The starting design was a nanobody aimed at a PadR family transcriptional regulator from Actinophytocola sp. It sat across a mixed surface of helix, strand and loop, making contact through all three of its CDR loops and a little of its framework.

The target sequence, which may be a single domain of the protein: METSQLLKGVLDLAVLAVLRDEDGYGYDVLRRLRQAGLEEVGDASVYGTLRRLFNAGALTSYVVPSEEGPHRKYYGLNDTGRQRLAESGKTWRAFADTMDSLLGAAA

The starting nanobody: EVKLVESGGGLVQPGGSLRLSCAASGSTFIIELMGWYRQTPGKQRDLVADIFDDGDANYGDSVKGRFTISRDNTKNTVYLQMNSLKPEDTAVYYCYGLAFNGRYYWGQGTQVTVSS

In silico complex, binder last:
Amino acid sequence: METSQLLKGVLDLAVLAVLRDEDGYGYDVLRRLRQAGLEEVGDASVYGTLRRLFNAGALTSYVVPSEEGPHRKYYGLNDTGRQRLAESGKTWRAFADTMDSLLGAAA
Amino acid sequence: EVKLVESGGGLVQPGGSLRLSCAASGSTFIIELMGWYRQTPGKQRDLVADIFDDGDANYGDSVKGRFTISRDNTKNTVYLQMNSLKPEDTAVYYCYGLAFNGRYYWGQGTQVTVSS
């Protein structure tokens, strides 16, 4: 199973986790996901995830003027987003524990 | 390759109107931010207006209330309706786009001249 198929199931969680650490604009979030090891994550997938989470009420957004360049739209977690991260993180940990058990101690 | 193509510039009398268009070609994805800067000879480019793909728009102070920016995401095209034009609006207007992947693009510019 390719990493990209695993990612489809968890990209919302990964984006929420990145934004928990620090607010970010879209390209910044993409870079942080790749630096964390999700190297094949694409810009369209991150863009769609940010829009979906925002429309679901999990994110705030604000525009920051640049000194000399274009405006940037930053995203951050609101209370709904933090709750969703906690709940999804718990679900992920339970799933990961189940898979570890099924695969055995020597994985 | 993404290319930005402006149109709609020209000569107009004070108080008149123009509508600029800028289409992004060569892209299969939505350009996150599109807009215009303008430049008069000997000066730096100034923000006129920009608009995000969700419709969130920003305007330079000198054009608020006179200019309206809009976009059609299905065509990756941004529009600038310029009303109540003044001689100080005379400039080269450059289309600008910022893609989600961090790349930015500039058009070649279109001249707007407001003179009696």
């Amino acid at each position: 199973m390719e990493t990209s198929q695993l990612l489809k199931g968890v990209l919302d969680l990964a984006v929420l986790a990145v934004l928990r650490d620090e607010d970010g604009y879209g390209y910044d979030v993409l870079r942080r996901l790749r630096q964390a090891g999700l190297e094949e994550v694409g810009d369209a997938s991150v863009y769609g995830t940010l829009r979906r989470l925002f429309n679901a009420g999990a994110l705030t957004s604000y525009v920051v003027p640049s000194e000399e360049g274009p405006h940037r739209k930053y995203y951050g977690l609101n209370d709904t987003g933090r709750q969703r991260l906690a709940e999804s993180g718990k679900t992920w940990r339970a799933f990961a524990d189940t898979m570890d058990s099924l695969l055995g101690a020597a994985a | 390759e993404v290319k930005l193509v402006e149109s709609g510039g020209g000569l107009v009398q004070p108080g008149g109107s123009l509508r600029l268009s800028c289409a992004a070609s060569g892209s299969t994805f939505i350009i996150e931010l599109m807009g215009w800067y303008r430049q008069t000879p000997g000066k730096q480019r100034d923000l006129v207006a920009d608009i995000f793909d969700d419709g969130d728009a920003n305007y330079g102070d000198s054009v608020k209330g006179r200019f309206t920016i809009s976009r059609d995401n299905t065509k990756n095209t941004v529009y600038l309706q310029m009303n109540s034009l003044k001689p100080e609006d005379t400039a080269v207007y450059y289309c600008y786009g910022l893609a989600f992947n961090g790349r930015y693009y500039w058009g070649q510019g279109t001249q707007v001249t407001v003179s009696s």

All structures and effects on binding described here were computed rather than measured, so they may be mistaken. Residues are numbered sequentially along each chain, not by an antibody scheme.

The nanobody's Leu33, Tyr96 and Leu98 gathered around Pro70 in a target loop, while its Tyr37 hydrogen-bonded to the backbone of Gly69 in that stretch. In CDR2, Asp50 hydrogen-bonded to the target's His71, and Phe52 lay against the target's Val63, His71, Arg72 and Lys73. Nearby, the nanobody's Asp53 hydrogen-bonded to the target's Tyr47, Asp54 formed salt bridges with the target's Arg51 and Lys73, and Asp56 also paired with Lys73. From CDR3, Phe100 reached the helical part of the target around Asp43 and Tyr47.

The first design put valine in place of Leu33 in CDR1, a change computed to be about neutral. Leucine had rested on the target's Pro70 and His71, whereas the shorter valine only grazed His71. That suggested the full reach of leucine mattered little here. The starting design remained the current lead, the one on which the next changes were made.

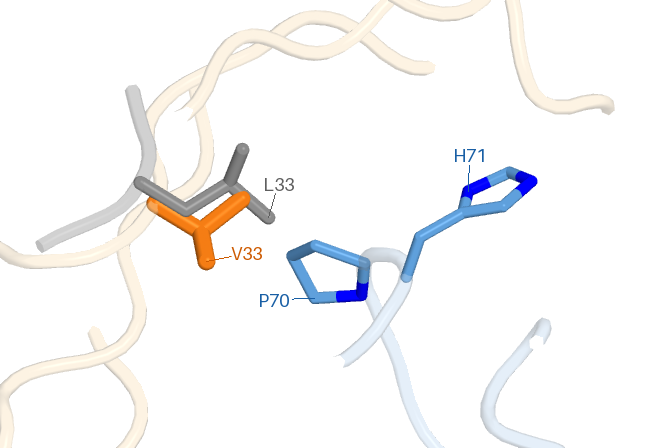
Valine in place of Leu33 beside the target's Pro70 and His71, with the old side chain in gray, the new one in orange and target residues in blue. Throughout, dashed lines are the polar contacts of just the one model drawn; some don't hold up in repeat predictions, and the text doesn't count them.

Threonine in place of Leu33, valine in place of Asp56 and tyrosine in place of Asn101 were together predicted to diminish binding. The model could not place this nanobody reliably, so there were no new contacts to read. Valine could not have kept Asp56's salt bridge to the target's Lys73, and threonine brought a polar group to a spot beside Pro70. Either might have contributed, as might the bulkier residue at 101, and none of the changes was kept.

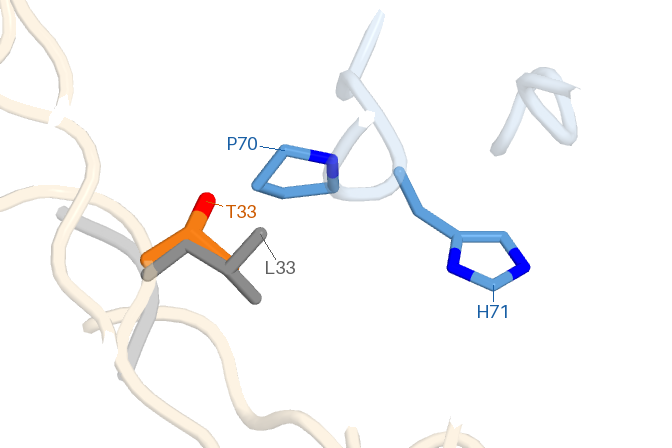
Threonine in place of Leu33, with the target's Pro70 and His71.

The next design had glycine in place of Phe29, arginine in place of Leu98 and aspartate in place of Gly102, and it was more likely to bind, by the model. Position 29 had no consistent contact with the target before or after. Leu98 had leaned on the target's Pro70 and Arg72, while the arginine hydrogen-bonded to the backbone of His71, although this brought its positive charge close to Arg72.

Where Gly102 had only brushed the target's Tyr27, aspartate settled against that ring and formed a salt bridge with Arg72, perhaps also easing the repulsion between the arginines. Elsewhere, the nanobody's Phe100 gained contact with the target's Leu30 and its Asn101 with Tyr27, while Leu33 lost hold of His71. This design alone could not apportion the credit, and all three changes passed into the new lead.

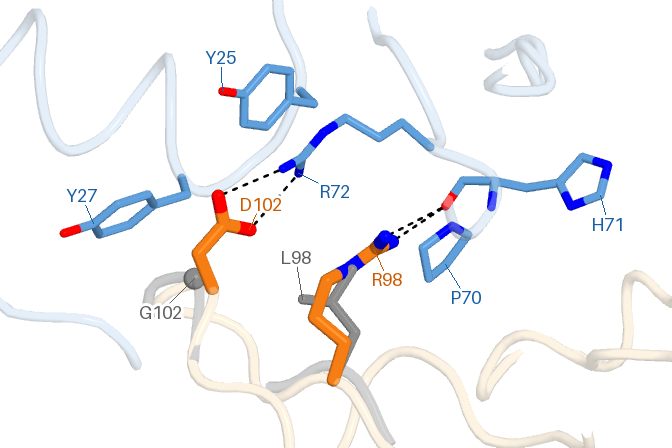
Arginine in place of Leu98 and aspartate in place of Gly102, with the target's Tyr25, Tyr27, Pro70, His71 and Arg72.

Putting glycine back in place of Asp102 was computed to be unfavorable. The salt bridge to the target's Arg72 vanished, contact with Tyr27 became marginal, and the nanobody's Asp50 stopped packing against the target's His71. Because it was made alone, this reversal showed that the model valued the aspartate, at least with Arg98 present. Asp102 stayed.

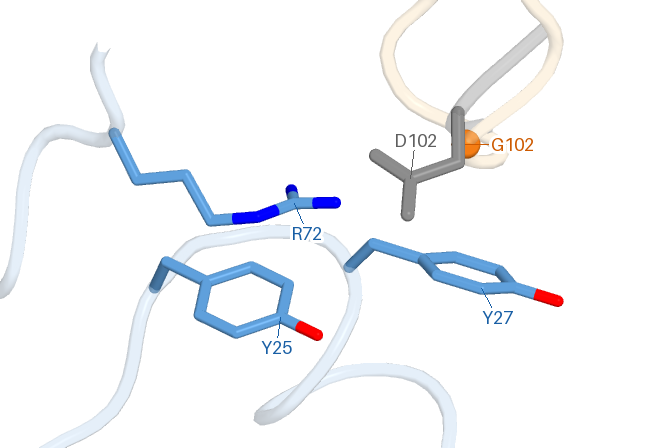
Glycine in place of Asp102, with the target's Tyr25, Tyr27 and Arg72.

Glutamine in place of Tyr104, in CDR3, was predicted to boost binding. The tyrosine had lain against the target's Pro70, and the glutamine hardly reached it. The contacts did not explain the gain, since the only visible difference was less packing. This design became the current lead.

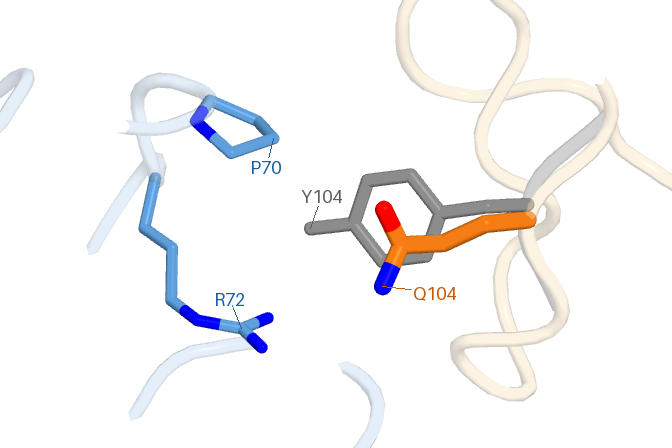
Glutamine in place of Tyr104, with the target's Pro70 and Arg72.

With asparagine in place of Phe52, the nanobody was less likely to bind, by the model. The phenyl ring had covered the target's Val63, His71, Arg72 and Lys73, but asparagine only skimmed Val63, His71 and Lys73. The nanobody's Asn58 also came away from His71, and its Phe100 traded contact with the target's Leu50 for Tyr27. Even charged residues such as arginine and lysine have long hydrocarbon stems, and a small polar amide was probably a poor cover for them. Phe52 was retained.

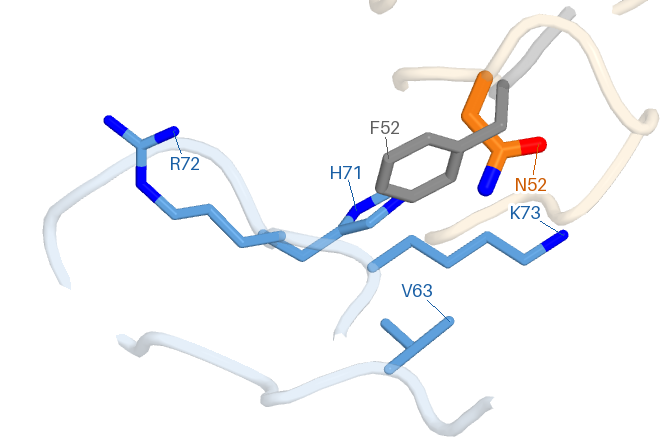
Asparagine in place of Phe52, with the target's Val63, His71, Arg72 and Lys73.

Tyrosine in place of Phe100 was computed to be favorable. Phenylalanine had nestled among the target's Gly26, Leu30, Asp43, Val46, Tyr47 and Leu50. Tyrosine sat instead against Asp43, Ala44 and Tyr47, plausibly because its hydroxyl suited a less greasy setting.

The neighbors shifted too. The nanobody's Glu32 came to rest on the target's Tyr47, and its Asp53 exchanged a hydrogen bond to Tyr47 for a salt bridge with Arg51. Its Ile30 lost contact with the target's Ala44 and Tyr47. The benefit may have come from this wider rearrangement as much as from the ring itself. Tyr100 joined the current lead.

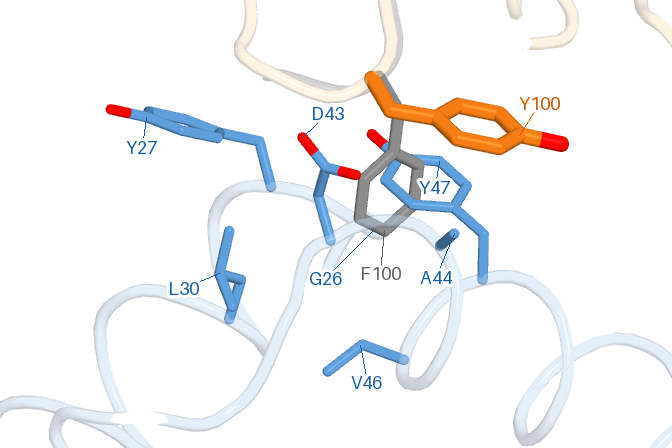
Tyrosine in place of Phe100, with the target's Gly26, Tyr27, Leu30, Asp43, Ala44, Val46 and Tyr47.

Another design combined lysine in place of Asp50, glutamate in place of Asp53 and arginine in place of Tyr96, and was predicted to diminish binding sharply. No dependable bound arrangement emerged. In the lead, these positions had engaged the target's His71, Arg51 and Pro70, respectively. Adding positive charges near a stretch of target that already carried Arg72 and Lys73 was a plausible cause, though no single change could be blamed. The lead was unchanged.

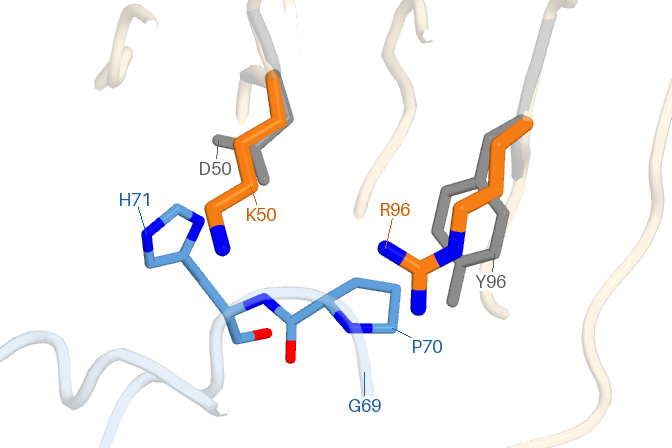
Lysine in place of Asp50 and arginine in place of Tyr96, laid onto the earlier design's pose, with the target's Gly69, Pro70 and His71.

Tyrosine in place of Phe52, tyrosine in place of Asp53 and valine in place of Asn101 made a design far less likely to bind, by the model. Its position on the target was uncertain. Losing the charge at 53 ruled out that residue's salt bridge to the target's Arg51, and a hydroxyl at 52 may have fitted badly where the plain ring had lain. Asn101 had made only glancing contact with the target's Tyr27 and Asp43. The three effects could not be separated, and the set was dropped.

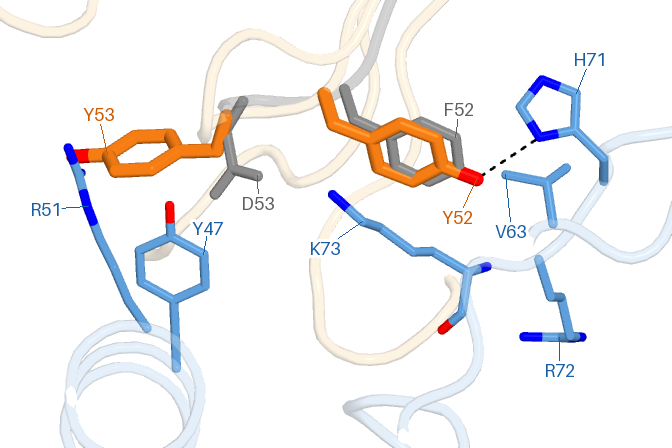
Tyrosines in place of Phe52 and Asp53, with the target's Tyr47, Arg51, Val63, His71, Arg72 and Lys73.

Glutamate in place of Asp56 left predicted binding about where it was. The longer side chain kept the salt bridge to the target's Lys73, though it no longer packed against that residue. Charge seemed to matter more than exact length at this position, and the lead kept its aspartate.

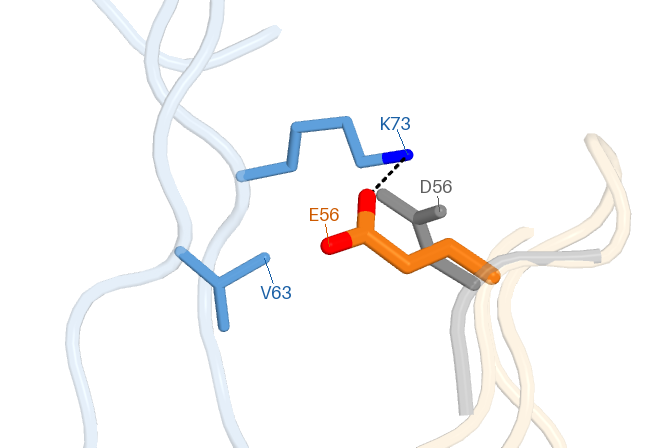
Glutamate in place of Asp56, with the target's Val63 and Lys73.

Isoleucine in place of Glu32, in CDR1, was computed to be strongly unfavorable. Both side chains rested on the target's Tyr47. Elsewhere, the nanobody's Leu33 regained contact with the target's His71, and its Arg98 gained a hydrogen bond to the backbone of Pro70 while ceasing to pack against Arg72. These shifts did not readily account for so large a drop. The negative charge may have suited this basic surface, or the branched isoleucine may have disturbed the loop. Glu32 stayed.

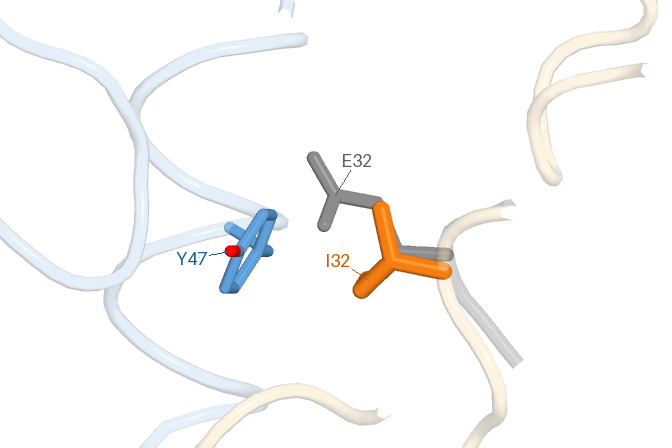
Isoleucine in place of Glu32, with the target's Tyr47.

A CDR3 design with tyrosine in place of Arg98, leucine in place of Tyr100 and glycine in place of Asp102 was predicted to diminish binding greatly. Tyr98 lay against the target's Pro70 but lacked the hydrogen bond to the His71 backbone. Leu100 kept contact with the target's Asp43 and Tyr47 but not Ala44, and Gly102 gave up the Arg72 salt bridge and most of the contact with Tyr27. Renewed contacts from the nanobody's Leu33 to His71 and Asp53 to Tyr47 did not compensate. Removing Asp102 had already been unfavorable alone and probably explained part of the loss. Nothing was carried forward.

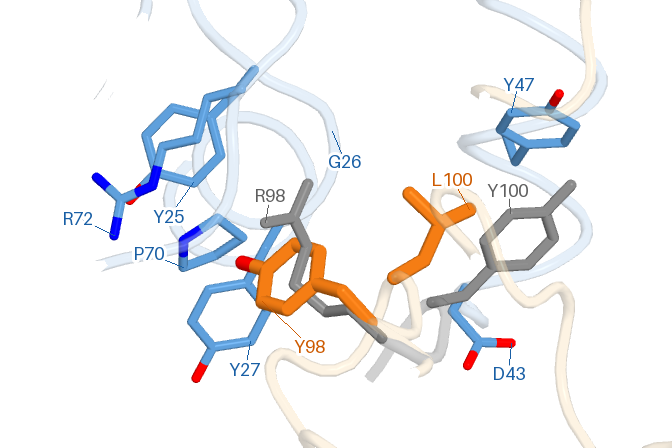
Leucine in place of Tyr100 and tyrosine in place of Arg98, with the target's Tyr25, Gly26, Tyr27, Asp43, Tyr47, Pro70 and Arg72.

The model rated a design with phenylalanine in place of Leu33, tyrosine in place of Phe52 and serine in place of Asp102 as much less likely to bind. It found no trustworthy placement for it. Serine could not supply the salt bridge to the target's Arg72, and the larger residues at 33 and 52 may have crowded the region around Pro70 and His71. Tyrosine at 52 had again appeared in a poor design, but always alongside other changes, so its own effect remained unknown. The current lead stood.

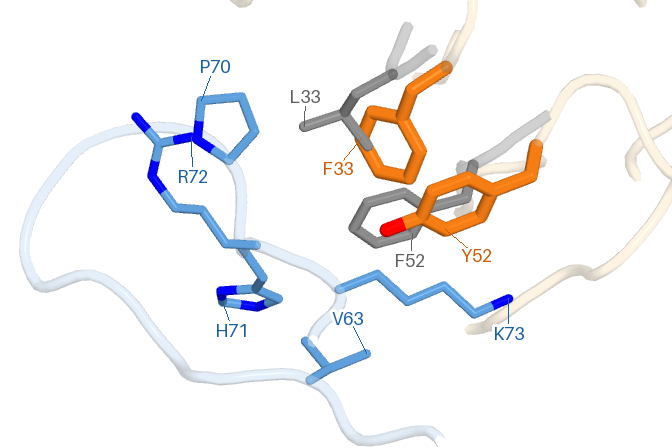
Tyrosine in place of Phe52 and phenylalanine in place of Leu33, with the target's Val63, Pro70, His71, Arg72 and Lys73.

Glutamine in place of Tyr100 was computed to make little difference. It still packed against the target's Asp43 and Tyr47, lost Ala44, and added a hydrogen bond to Tyr47 involving the backbone. An aromatic ring therefore seemed dispensable here, and what tyrosine and glutamine shared was a polar tip on a side chain long enough to pack. The lead kept Tyr100.

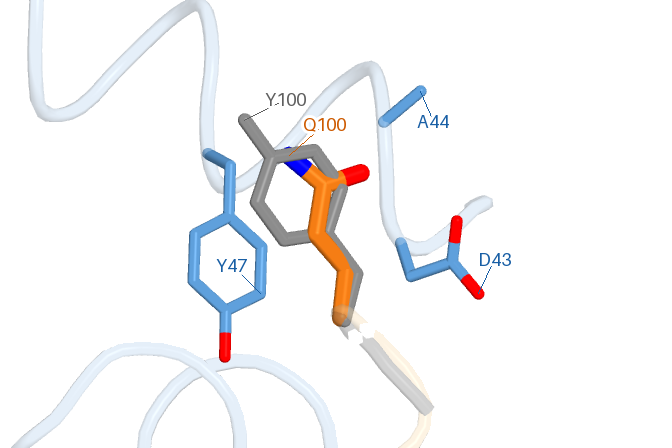
Glutamine in place of Tyr100, with the target's Asp43, Ala44 and Tyr47.

Leucine in place of Phe52 was predicted to diminish binding. It held on to the target's His71 and Lys73 but missed Val63 and Arg72, and the nanobody's Asp50 lost its packing against His71. Taken with the asparagine result, this suggested that being hydrophobic was not enough and that the site needed the breadth of a flat ring. Phenylalanine remained.

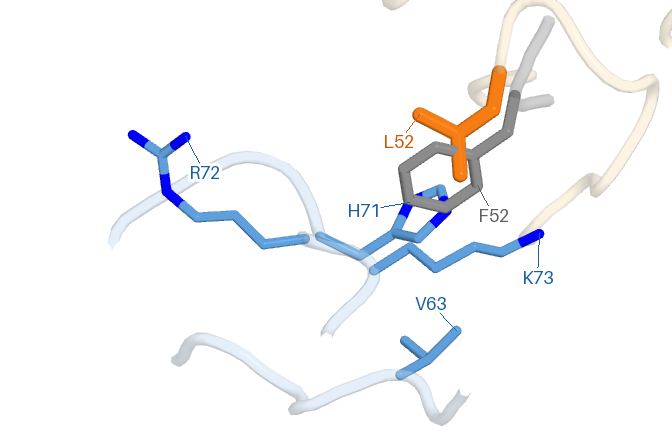
Leucine in place of Phe52, with the target's Val63, His71, Arg72 and Lys73.

Glutamate in place of Asp56, threonine in place of Tyr96 and valine in place of Asp102 were together computed to be highly unfavorable. The model settled on no reliable complex. Glutamate at 56 had been neutral alone, so suspicion fell on the other two changes, which removed the ring lying on the target's Pro70 and the charge paired with its Arg72. These changes were discarded.

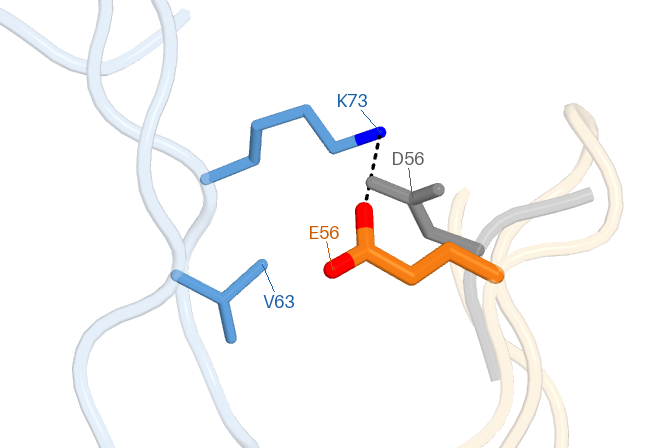
Glutamate in place of Asp56, with the target's Val63 and Lys73.

The best design overall was the lead established when Tyr100 arrived. It differed from the start by Gly29, Arg98, Tyr100, Asp102 and Gln104, had a confidently modelled interface, and was predicted to be far more likely to bind.

Its sequence: EVKLVESGGGLVQPGGSLRLSCAASGSTGIIELMGWYRQTPGKQRDLVADIFDDGDANYGDSVKGRFTISRDNTKNTVYLQMNSLKPEDTAVYYCYGRAYNDRQYWGQGTQVTVSS

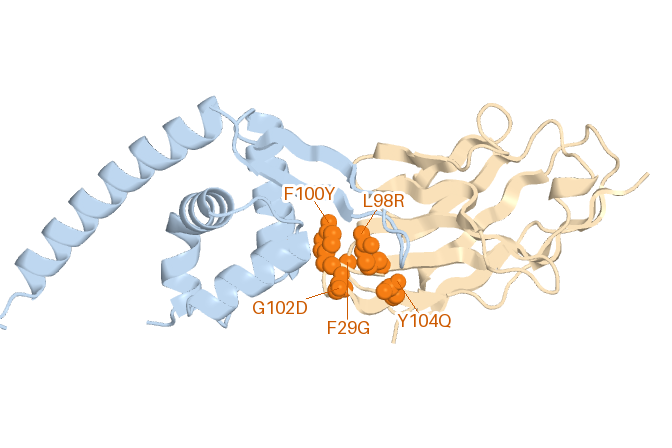
The whole final complex, with the target in pale blue, the nanobody in pale orange and the side chains that differ from the start as orange spheres.

For this target, the predictions favored a broad nonpolar ring surrounded by acidic side chains. Phenylalanine at nanobody position 52 covered the target's Val63 and His71 to Lys73, and both smaller substitutes fared worse. Aspartate at 102 paired with the target's Arg72 and lay against Tyr27, while acids at 53, 54 and 56 met Arg51 and Lys73, with either acid acceptable at 56. Beside the target's Tyr47, the model preferred glutamate to isoleucine at 32, and a polar-tipped tyrosine or glutamine at 100.

Around the target's Pro70 and His71, the favored design kept Leu33, Asp50, Asn58, Tyr96 and Arg98, though valine was tolerated at 33 and the others were never changed alone. Glutamine was preferred to tyrosine at 104 despite making less contact. The predictions argued against shrinking the ring at 52 or stripping the acid from 32 or 102, and more tentatively against adding positive charge at 50 and 96.